The binder covers a surface of NADPH-dependent FMN reductase-like domain-containing protein that is built mostly from loops. These present aromatic and other nonpolar side chains among serines, charged residues and exposed backbone groups.

Target sequence: MKQITTIVAISGSLKSTSANTNILRAMAKIAPENISIKIVEGLDQLPHFNPEITEDILVVTHFRNQIKAADGVVFSTPEYAFGVPGVLKNALDWLVSSGELNDKPVAAISVSPMHTGGDKALASLLLTLSALGTNTTQNASLAIGAIKSKMNEAGEITNPETLQELNAVLTALLESIHPK

The starting design is a helical minibinder of 94 residues: SSDEDATPEERAEREALYDAAIALLEELRDTLTGYGVSRQEELPLYLNADDMALVMEFWPLAEDFDPSDPDEVAAFRRLRPRVRRLIRELKAAQ

The predicted pose of the binder on its target:
Amino acid sequence: MKQITTIVAISGSLKSTSANTNILRAMAKIAPENISIKIVEGLDQLPHFNPEITEDILVVTHFRNQIKAADGVVFSTPEYAFGVPGVLKNALDWLVSSGELNDKPVAAISVSPMHTGGDKALASLLLTLSALGTNTTQNASLAIGAIKSKMNEAGEITNPETLQELNAVLTALLESIHPK
Amino acid sequence: SSDEDATPEERAEREALYDAAIALLEELRDTLTGYGVSRQEELPLYLNADDMALVMEFWPLAEDFDPSDPDEVAAFRRLRPRVRRLIRELKAAQ
């Protein structure tokens, strides 16, 4: 019997070469064989959230189903003017009434070239995730600053301390998915 | 790709542009943070609409800056003097 733990990964940057997306790729690369980390595509295809819209929207339903099927979710966000990108907040808004994140194990990472590591965006994300009723464990959040010095030109994470931190976040997320 | 074909001089110029963009972004963030602190308020900074639009155009560009992309380089060079002016004005108001 194959037991695959599925983690959905969401980058707040739409840019495919973003350091935030590369951090998720690095986490996927260090993950054990029984852990599948899948990066969500197409956040920019979600319509603007409107609570008056009650009919099914195919792209929203598909997004909700990806989150619902996942054992855990990991977010990686840049900081845009002290906050999360609008596309990420919009995606989270679509999950409020339908509840796919209720009790869902989550991890939250911020990544920035600045030394502050996007810490204000991370704080805001954690508040939103708390309001959504996620299962957020204490060691499953991380701010990564000065990312350029930790990454090669191909976007691979080369800094050993950073890889160790990513592994610690993944481990904390897995403990939430599979409690003792 | 253009990165694979870059001369050593081109790579050095791109690295210098990247470093300049990040330094400017850090200075902008520090200045905006210091502005709020010097007013002894926990409220966010108060920018007019034009200045906020400038911040919202520059910050995402610099956050994921690719100096090998000529469109991004052109945007950075266009925005840099305007961002520097905003920083000076905010520091003078502190």
């Amino acid at each position: 019997m194959k037991q695959i733990t599925t983690i959905v990964a969401i980058s707040g940057s739409l840019k495919s070469t973003s350091a935030n997306t590369n951090i998720l790729r690095a986490m996927a690369k260090i993950a054990p064989e029984n852990i599948s980390i899948k990066i969500v595509e197409g956040l920019d295809q979600l319509p603007h959230f409107n609570p008056e819209i009650t009919e099914d929207i195919l792209v929203v339903t598909h997004f909700r189903n990806q989150i619902k099927a996942a054992d855990g979710v990991v977010f990686s966000t840049p900081e845009y003017a002290f906050g999360v990108p609008g596309v990420l907040k919009n995606a989270l808004d679509w999950l409020v009434s339908s509840g796919e994140l209720n009790d869902k194990p989550v991890a939250a990472i911020s990544v920035s070239p600045m030394h502050t590591g996007g810490d204000k965006a991370l704080a805001s994300l954690l508040l939103t995730l708390s309001a959504l009723g996620t299962n957020t464990t204490q060691n499953a959040s991380l701010a990564i600053g000065a990312i350029k010095s930790k990454m090669n030109e191909a976007g691979e994470i080369t800094n050993p301390e950073t890889l160790q931190e990513l592994n610690a976040v993944l481990t904390a997320l897995l403990e939430s998915i599979h409690p003792k | 790709s253009s990165d694979e074909d870059a001369t050593p001089e081109e790579r050095a110029e791109r690295e210098a542009l990247y470093d300049a963009a990040i330094a400017l972004l850090e200075e902008l963030r520090d200045t905006l943070t210091g502005y709020g602190v010097s007013r002894q308020e926990e409220l966010p900074l108060y920018l007019n609409a034009d200045d906020m639009a400038l911040v919202m155009e520059f910050w995402p560009l610099a956050e994921d800056f690719d100096p090998s992309d000529p469109d991004e380089v052109a945007a950075f060079r266009r925005l840099r003097p305007r961002v520097r002016r905003l920083i000076r004005e905010l520091k003078a108001a502190q």

The binder's first helix lies along target Pro113 to Thr116 and reaches Phe82, while its third helix meets target Pro78 to Phe82 and the loop around Lys15. Each trial is compared with the parent, the best design so far. All structures and changes in binding described here come from computation, and none has been measured.

## Trial 1: Q40T

The substitution Q40T, in the second helix, is predicted to leave binding unchanged. Neither glutamine nor the shorter threonine makes a lasting contact with the target, so there appears to be little to gain or lose. The starting design remains the parent.

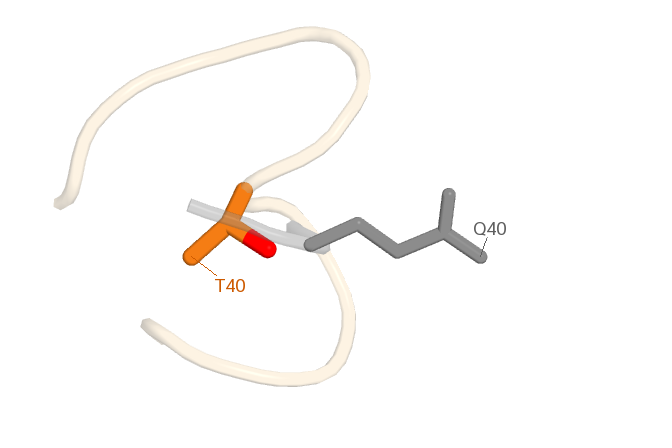
The Q40T site, with no target residue near enough to draw; close-ups show the old side chain in gray, the new in orange and target residues in blue. These views use one predicted model apiece and draw its polar contacts as dashes; some don't hold up in repeat predictions, and the text doesn't count them.

## Trial 2: A62S

In the third helix, A62S is predicted to be harmless but of no benefit. Alanine only grazes target Pro113, and serine does the same without finding a partner for its hydroxyl group. The substitution is not kept.

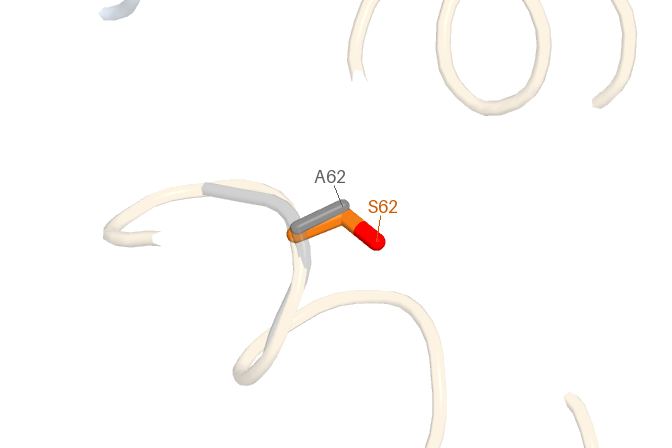
The A62S site, with no target residue close enough to appear.

## Trial 3: V55L

With V55L, also in the third helix, the modelled interface is about as good as before. Valine brushes target Ala81, whereas the longer leucine has no steady contact, and binder Trp59 stops packing against target Glu79. These losses seem to matter little, and the parent stands.

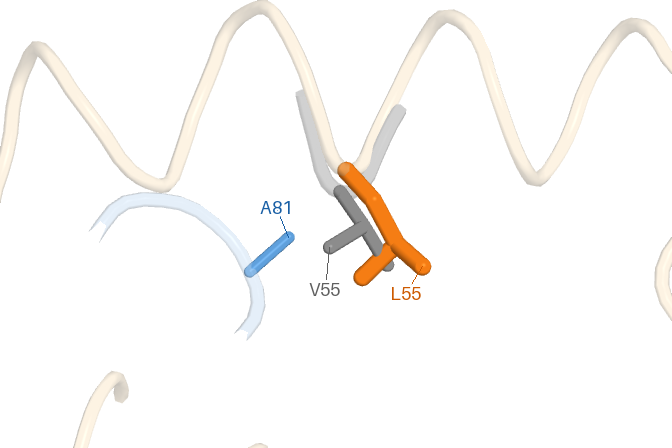
V55L beside target Ala81.

## Trial 4: I22L

I22L, in the first helix, is not expected to alter affinity. Leucine keeps isoleucine's contact with target Pro113 and adds Met114, while binder Asp3 comes against target Glu153. In exchange, binder Glu26 loses its hydrogen bond to the target His115 backbone, and binder Trp59 and Glu63 lose some packing. The gains and losses may cancel, and Ile22 stays.

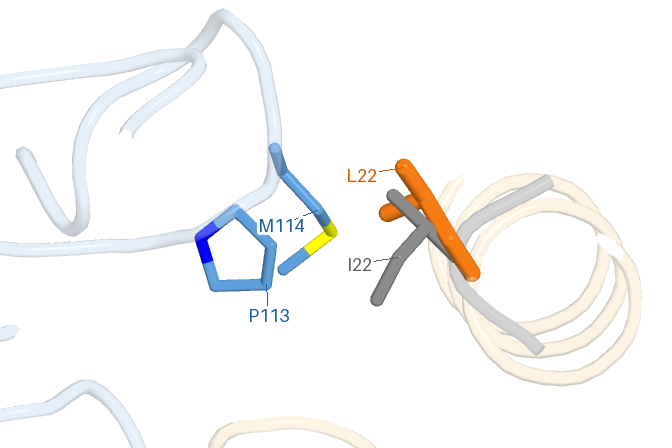
I22L with target Pro113 and Met114.

## Trial 5: P60D and E72R

Together, P60D and E72R are predicted to weaken binding greatly. In the third helix, Pro60 rests against target Tyr80, which aspartate hardly reaches. In the fourth, Glu72 forms a salt bridge with target Lys15, and arginine puts a like charge there instead. Binder Asp64 also loses its hydrogen bonds to target Ser13, Lys15 and Ser18. Repulsion and lost packing could both loosen this region, but their effects cannot be separated. Both substitutions are discarded.

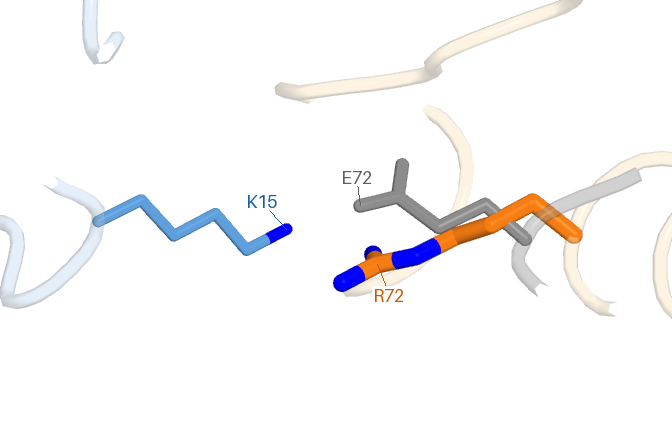
E72R next to target Lys15.

## Trial 6: Y18H and E63G

The pair Y18H and E63G leaves predicted binding about the same. In the first helix, histidine lies against target Lys148 as tyrosine does, and binder Ile22 now joins it. In the third, Glu63 packs against target Pro78, Glu79, Tyr80 and Pro113, with hydrogen bonds to Ser112 and the Glu79 backbone. Glycine gives up nearly all of this, and the contacts do not explain why the loss is tolerated. The parent is retained.

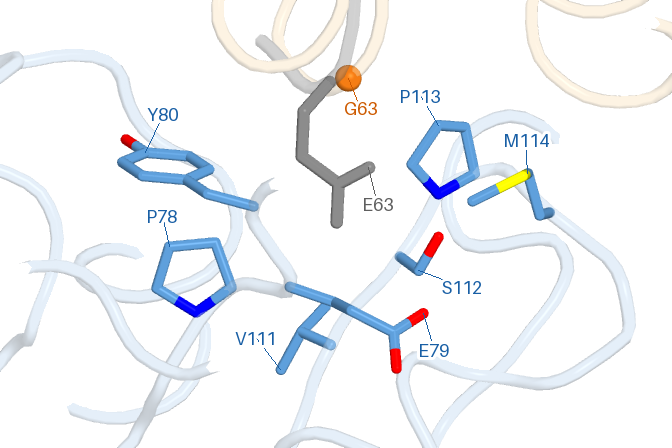
E63G amid target Pro78 to Tyr80 and Val111 to Met114.

## Trial 7: L32V and E63A

Combining L32V with E63A gives a poorer predicted binder. Valine, in the first helix, still touches target Phe82. Alanine keeps only the contact with target Tyr80 and lacks glutamate's hydrogen bonds, and binder Trp59 loses its packing against target Glu79. Since glycine at position 63 is tolerated alongside Y18H, the shorter side chain at position 32 may share the blame. Neither substitution is kept.

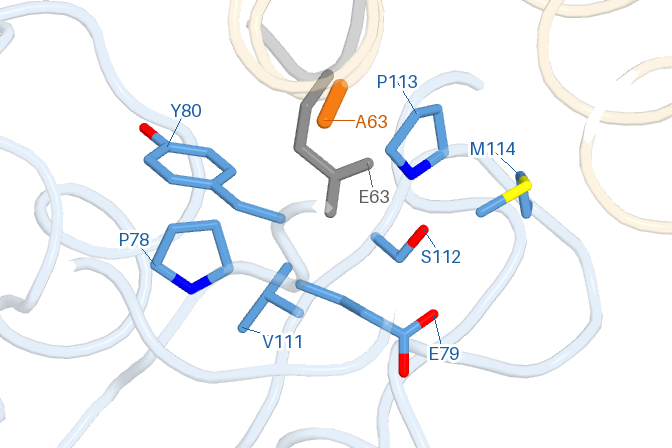
E63A with target Pro78 to Tyr80 and Val111 to Met114.

## Trial 8: E63Y

On its own, E63Y is expected to enhance affinity. Tyrosine preserves glutamate's packing and its hydrogen bond to the target Glu79 backbone, and extends the packing to Val111, Ser112 and Met114. A hydrogen bond to the target Val111 backbone replaces the one to Ser112. The ring probably fills the space between these target segments more fully, outweighing the loss of the bond from binder Asp64 to target Ser13. This variant becomes the parent.

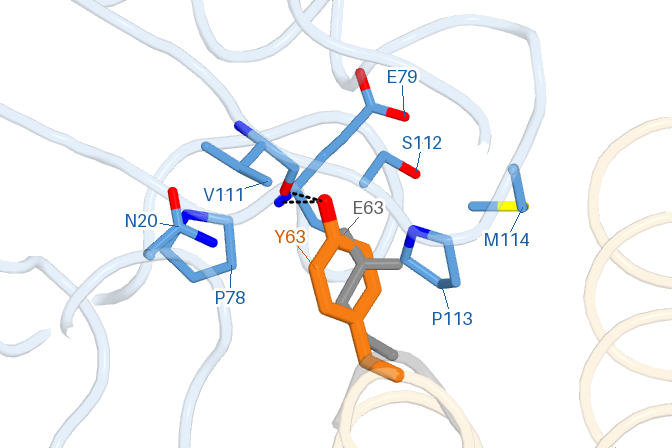
E63Y among target Asn20, Pro78, Glu79 and Val111 to Met114.

## Trial 9: Q40T

Made in the Tyr63 parent, Q40T is again neutral for predicted binding. As before, neither side chain engages the target steadily, and Gln40 remains.

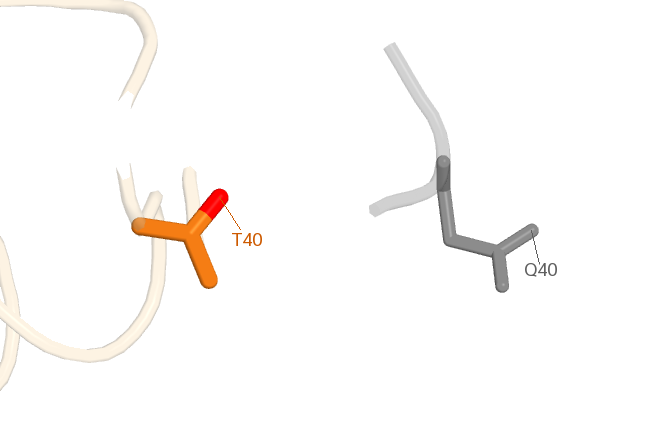
Q40T, with the old binder laid onto the new pose and no target residue within drawing range.

## Trial 10: R29E and Y63N

The modelled interface deteriorates when R29E and Y63N are made together. Arg29, in the first helix, forms salt bridges with target Glu79 and Asp119 and lies against Phe82, Met114 and Thr116. Glutamate keeps much of that packing and pairs with target Lys120, but brings a negative charge close to Glu79. Asparagine at position 63 reduces tyrosine's broad network to a contact with target Tyr80. Either change could account for the decline, and both are dropped.

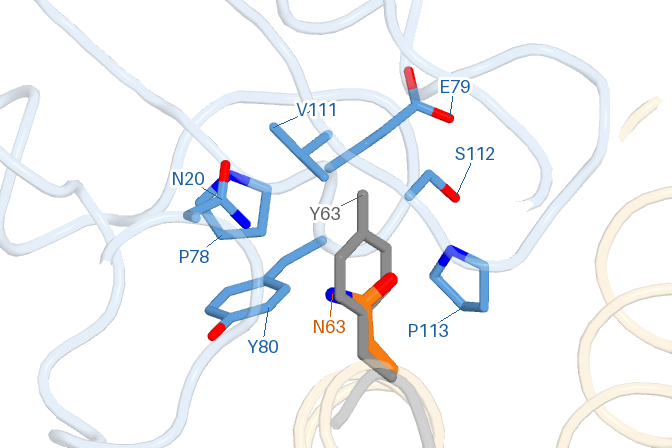
Y63N with target Asn20, Pro78 to Tyr80 and Val111 to Pro113.

## Trial 11: D64E

D64E, in the third helix, is predicted to be harmless, with no clear gain. Both acidic residues hydrogen-bond to target Ser18 and, through their backbone, to Lys15. Glutamate trades aspartate's packing and its bond to the target Ala19 backbone for bonds to Ser13 and Tyr80. This polar site seems to accept a carboxylate at either reach. The parent keeps Asp64.

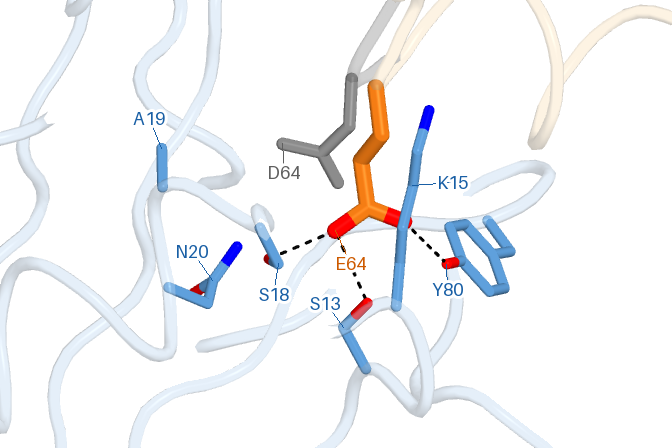
D64E with target Ser13, Lys15, Ser18 to Asn20 and Tyr80.

## Trial 12: Y18W and I22F

Enlarging two side chains of the first helix, by Y18W and I22F, makes no appreciable difference to expected affinity. Tryptophan stays against target Lys148, and phenylalanine touches target Met114 as well as Pro113. However, binder Asp19 loses its salt bridge with Lys148, and binder Glu26 loses its hold on Met114 and the His115 backbone. The extra bulk may simply displace neighboring interactions, and the pair is set aside.

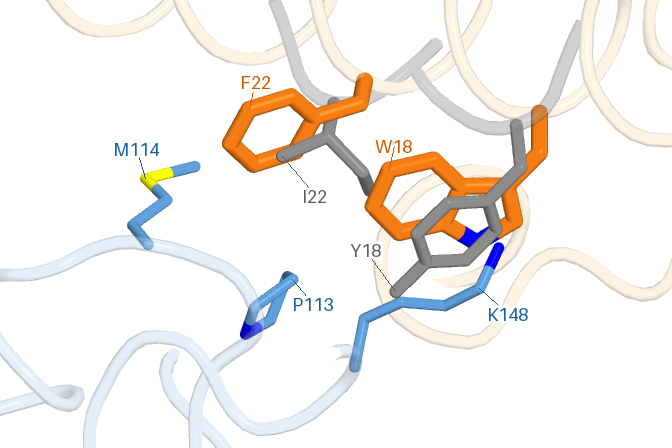
Y18W and I22F with target Pro113, Met114 and Lys148.

## Trial 13: D3F and I22L

The variant carrying D3F and I22L is predicted to bind about as well as the parent. Asp3, in the binder's N-terminal loop, sits near the like charge of target Glu153, and phenylalanine packs against that residue instead. Leucine keeps the contact with target Pro113, but binder Glu26 again loses its bond to the target His115 backbone. One change might mask the other, and neither is carried forward from this trial.

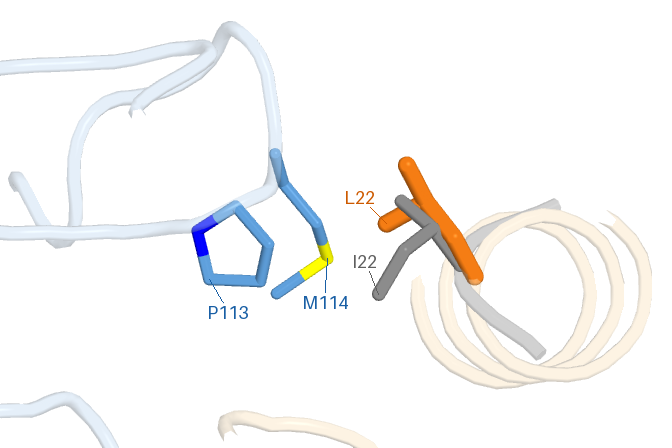
I22L beside target Pro113 and Met114.

## Trial 14: E15S

Predicted affinity holds steady with E15S, in the first helix. A salt bridge to target Lys148 becomes a hydrogen bond, which suggests that a neutral polar partner serves this lysine adequately. The parent is unchanged.

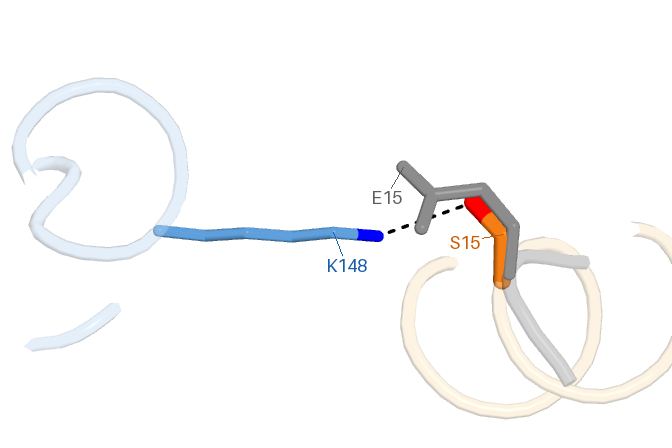
E15S facing target Lys148.

## Trial 15: R11H and D64L

R11H and D64L together are expected to reduce affinity sharply. In the parent, Arg11 of the first helix only skims target Glu153, whereas Asp64 is hydrogen-bonded to target Lys15, Ser18 and Ala19. The variant cannot be placed reliably on the target, so its contacts are unknown. A nonpolar leucine in that polar site is a plausible cause, although R11H cannot be excluded. Both substitutions are rejected.

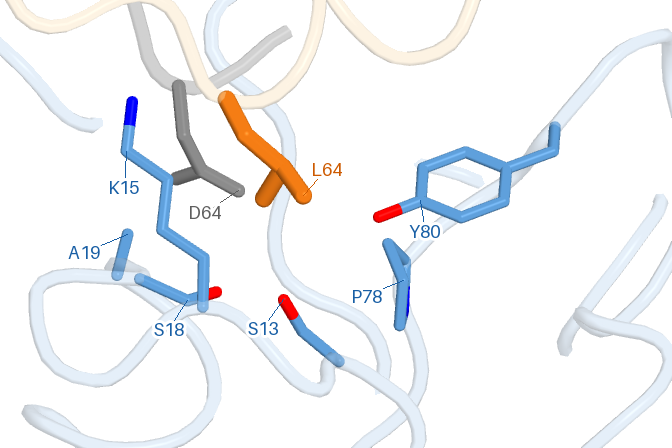
D64L, with the variant laid onto the parent's pose, near target Ser13, Lys15, Ser18, Ala19, Pro78 and Tyr80.

## Trial 16: D3F and Y63E

D3F combined with Y63E is predicted to strengthen binding greatly. Phenylalanine again replaces a repulsive charge with packing against target Glu153, and this time binder Arg11 forms a salt bridge with that glutamate. The restored Glu63 gives up tyrosine's contacts with target Val111 and Met114 but recovers the hydrogen bond to Ser112. Elsewhere, binder Val37 meets target Phe82 and binder Gln40 bonds to the target Tyr80 backbone, while binder Asp64 loses some contact with target Ser18 and Ala19. Removing Asp3 may make it easier for Arg11 and Glu153 to pair, and the distant gains suggest a small shift in how the binder sits. Both substitutions are kept.

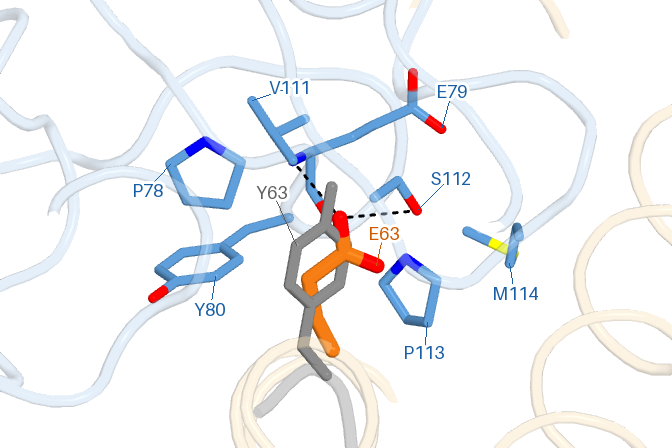
Y63E between target Pro78 to Tyr80 and Val111 to Met114.

## The final design

The best design overall is the variant from trial 16: SSFEDATPEERAEREALYDAAIALLEELRDTLTGYGVSRQEELPLYLNADDMALVMEFWPLAEDFDPSDPDEVAAFRRLRPRVRRLIRELKAAQ

Because position 63 has returned to glutamate, this design differs from the start only by D3F. It is a far better predicted binder than the start, with a confidently modelled interface, so D3F earns the credit in that background. The benefit depends on context, since it does not appear alongside Leu22 and Tyr63.

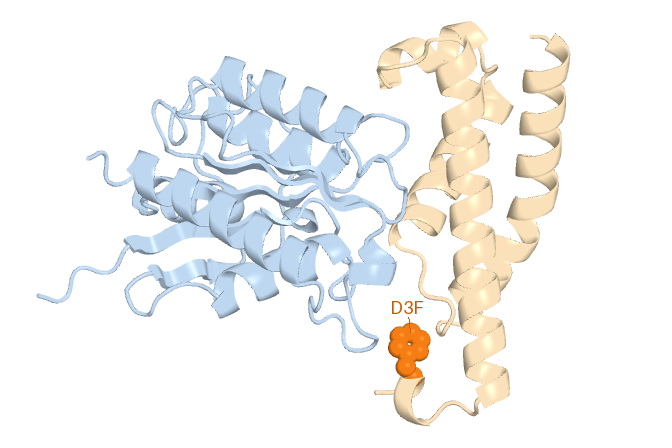
The final complex, with the target in pale blue, the binder in pale orange and the side chain introduced by D3F as orange spheres.

## What this target wants from a binder

The predictions favor a nonpolar center bordered by matched polar groups. Binder Ile22, Leu25, Leu32, Met56, Trp59 and Pro60 cover target Tyr80 to Phe82, Pro113 and Met114, although several of these binder positions are never varied. Extra bulk at binder positions 18 and 22 brings no predicted gain. Position 63 suits glutamate or tyrosine, which both pack and form hydrogen bonds. Tyrosine is favored with Asp3, but the best design pairs glutamate with Phe3.

At the border, the favored binder has an uncharged, aromatic residue at position 3 and arginine at 11 beside target Glu153. It also has arginine at 29 for target Glu79 and Asp119, either acidic residue at 64 for the loop carrying target Ser13 and Ser18, and glutamate at 72 for target Lys15. Binder positions 15, 40, 55 and 62 tolerate the modest changes tried.

The predictions argue against placing like charges near target Lys15, Glu79 or Glu153, putting a nonpolar residue at binder position 64, and trimming the packing at positions 32, 60 and 63. Most of these cautions come from paired substitutions, so they apply most firmly to the combinations tested.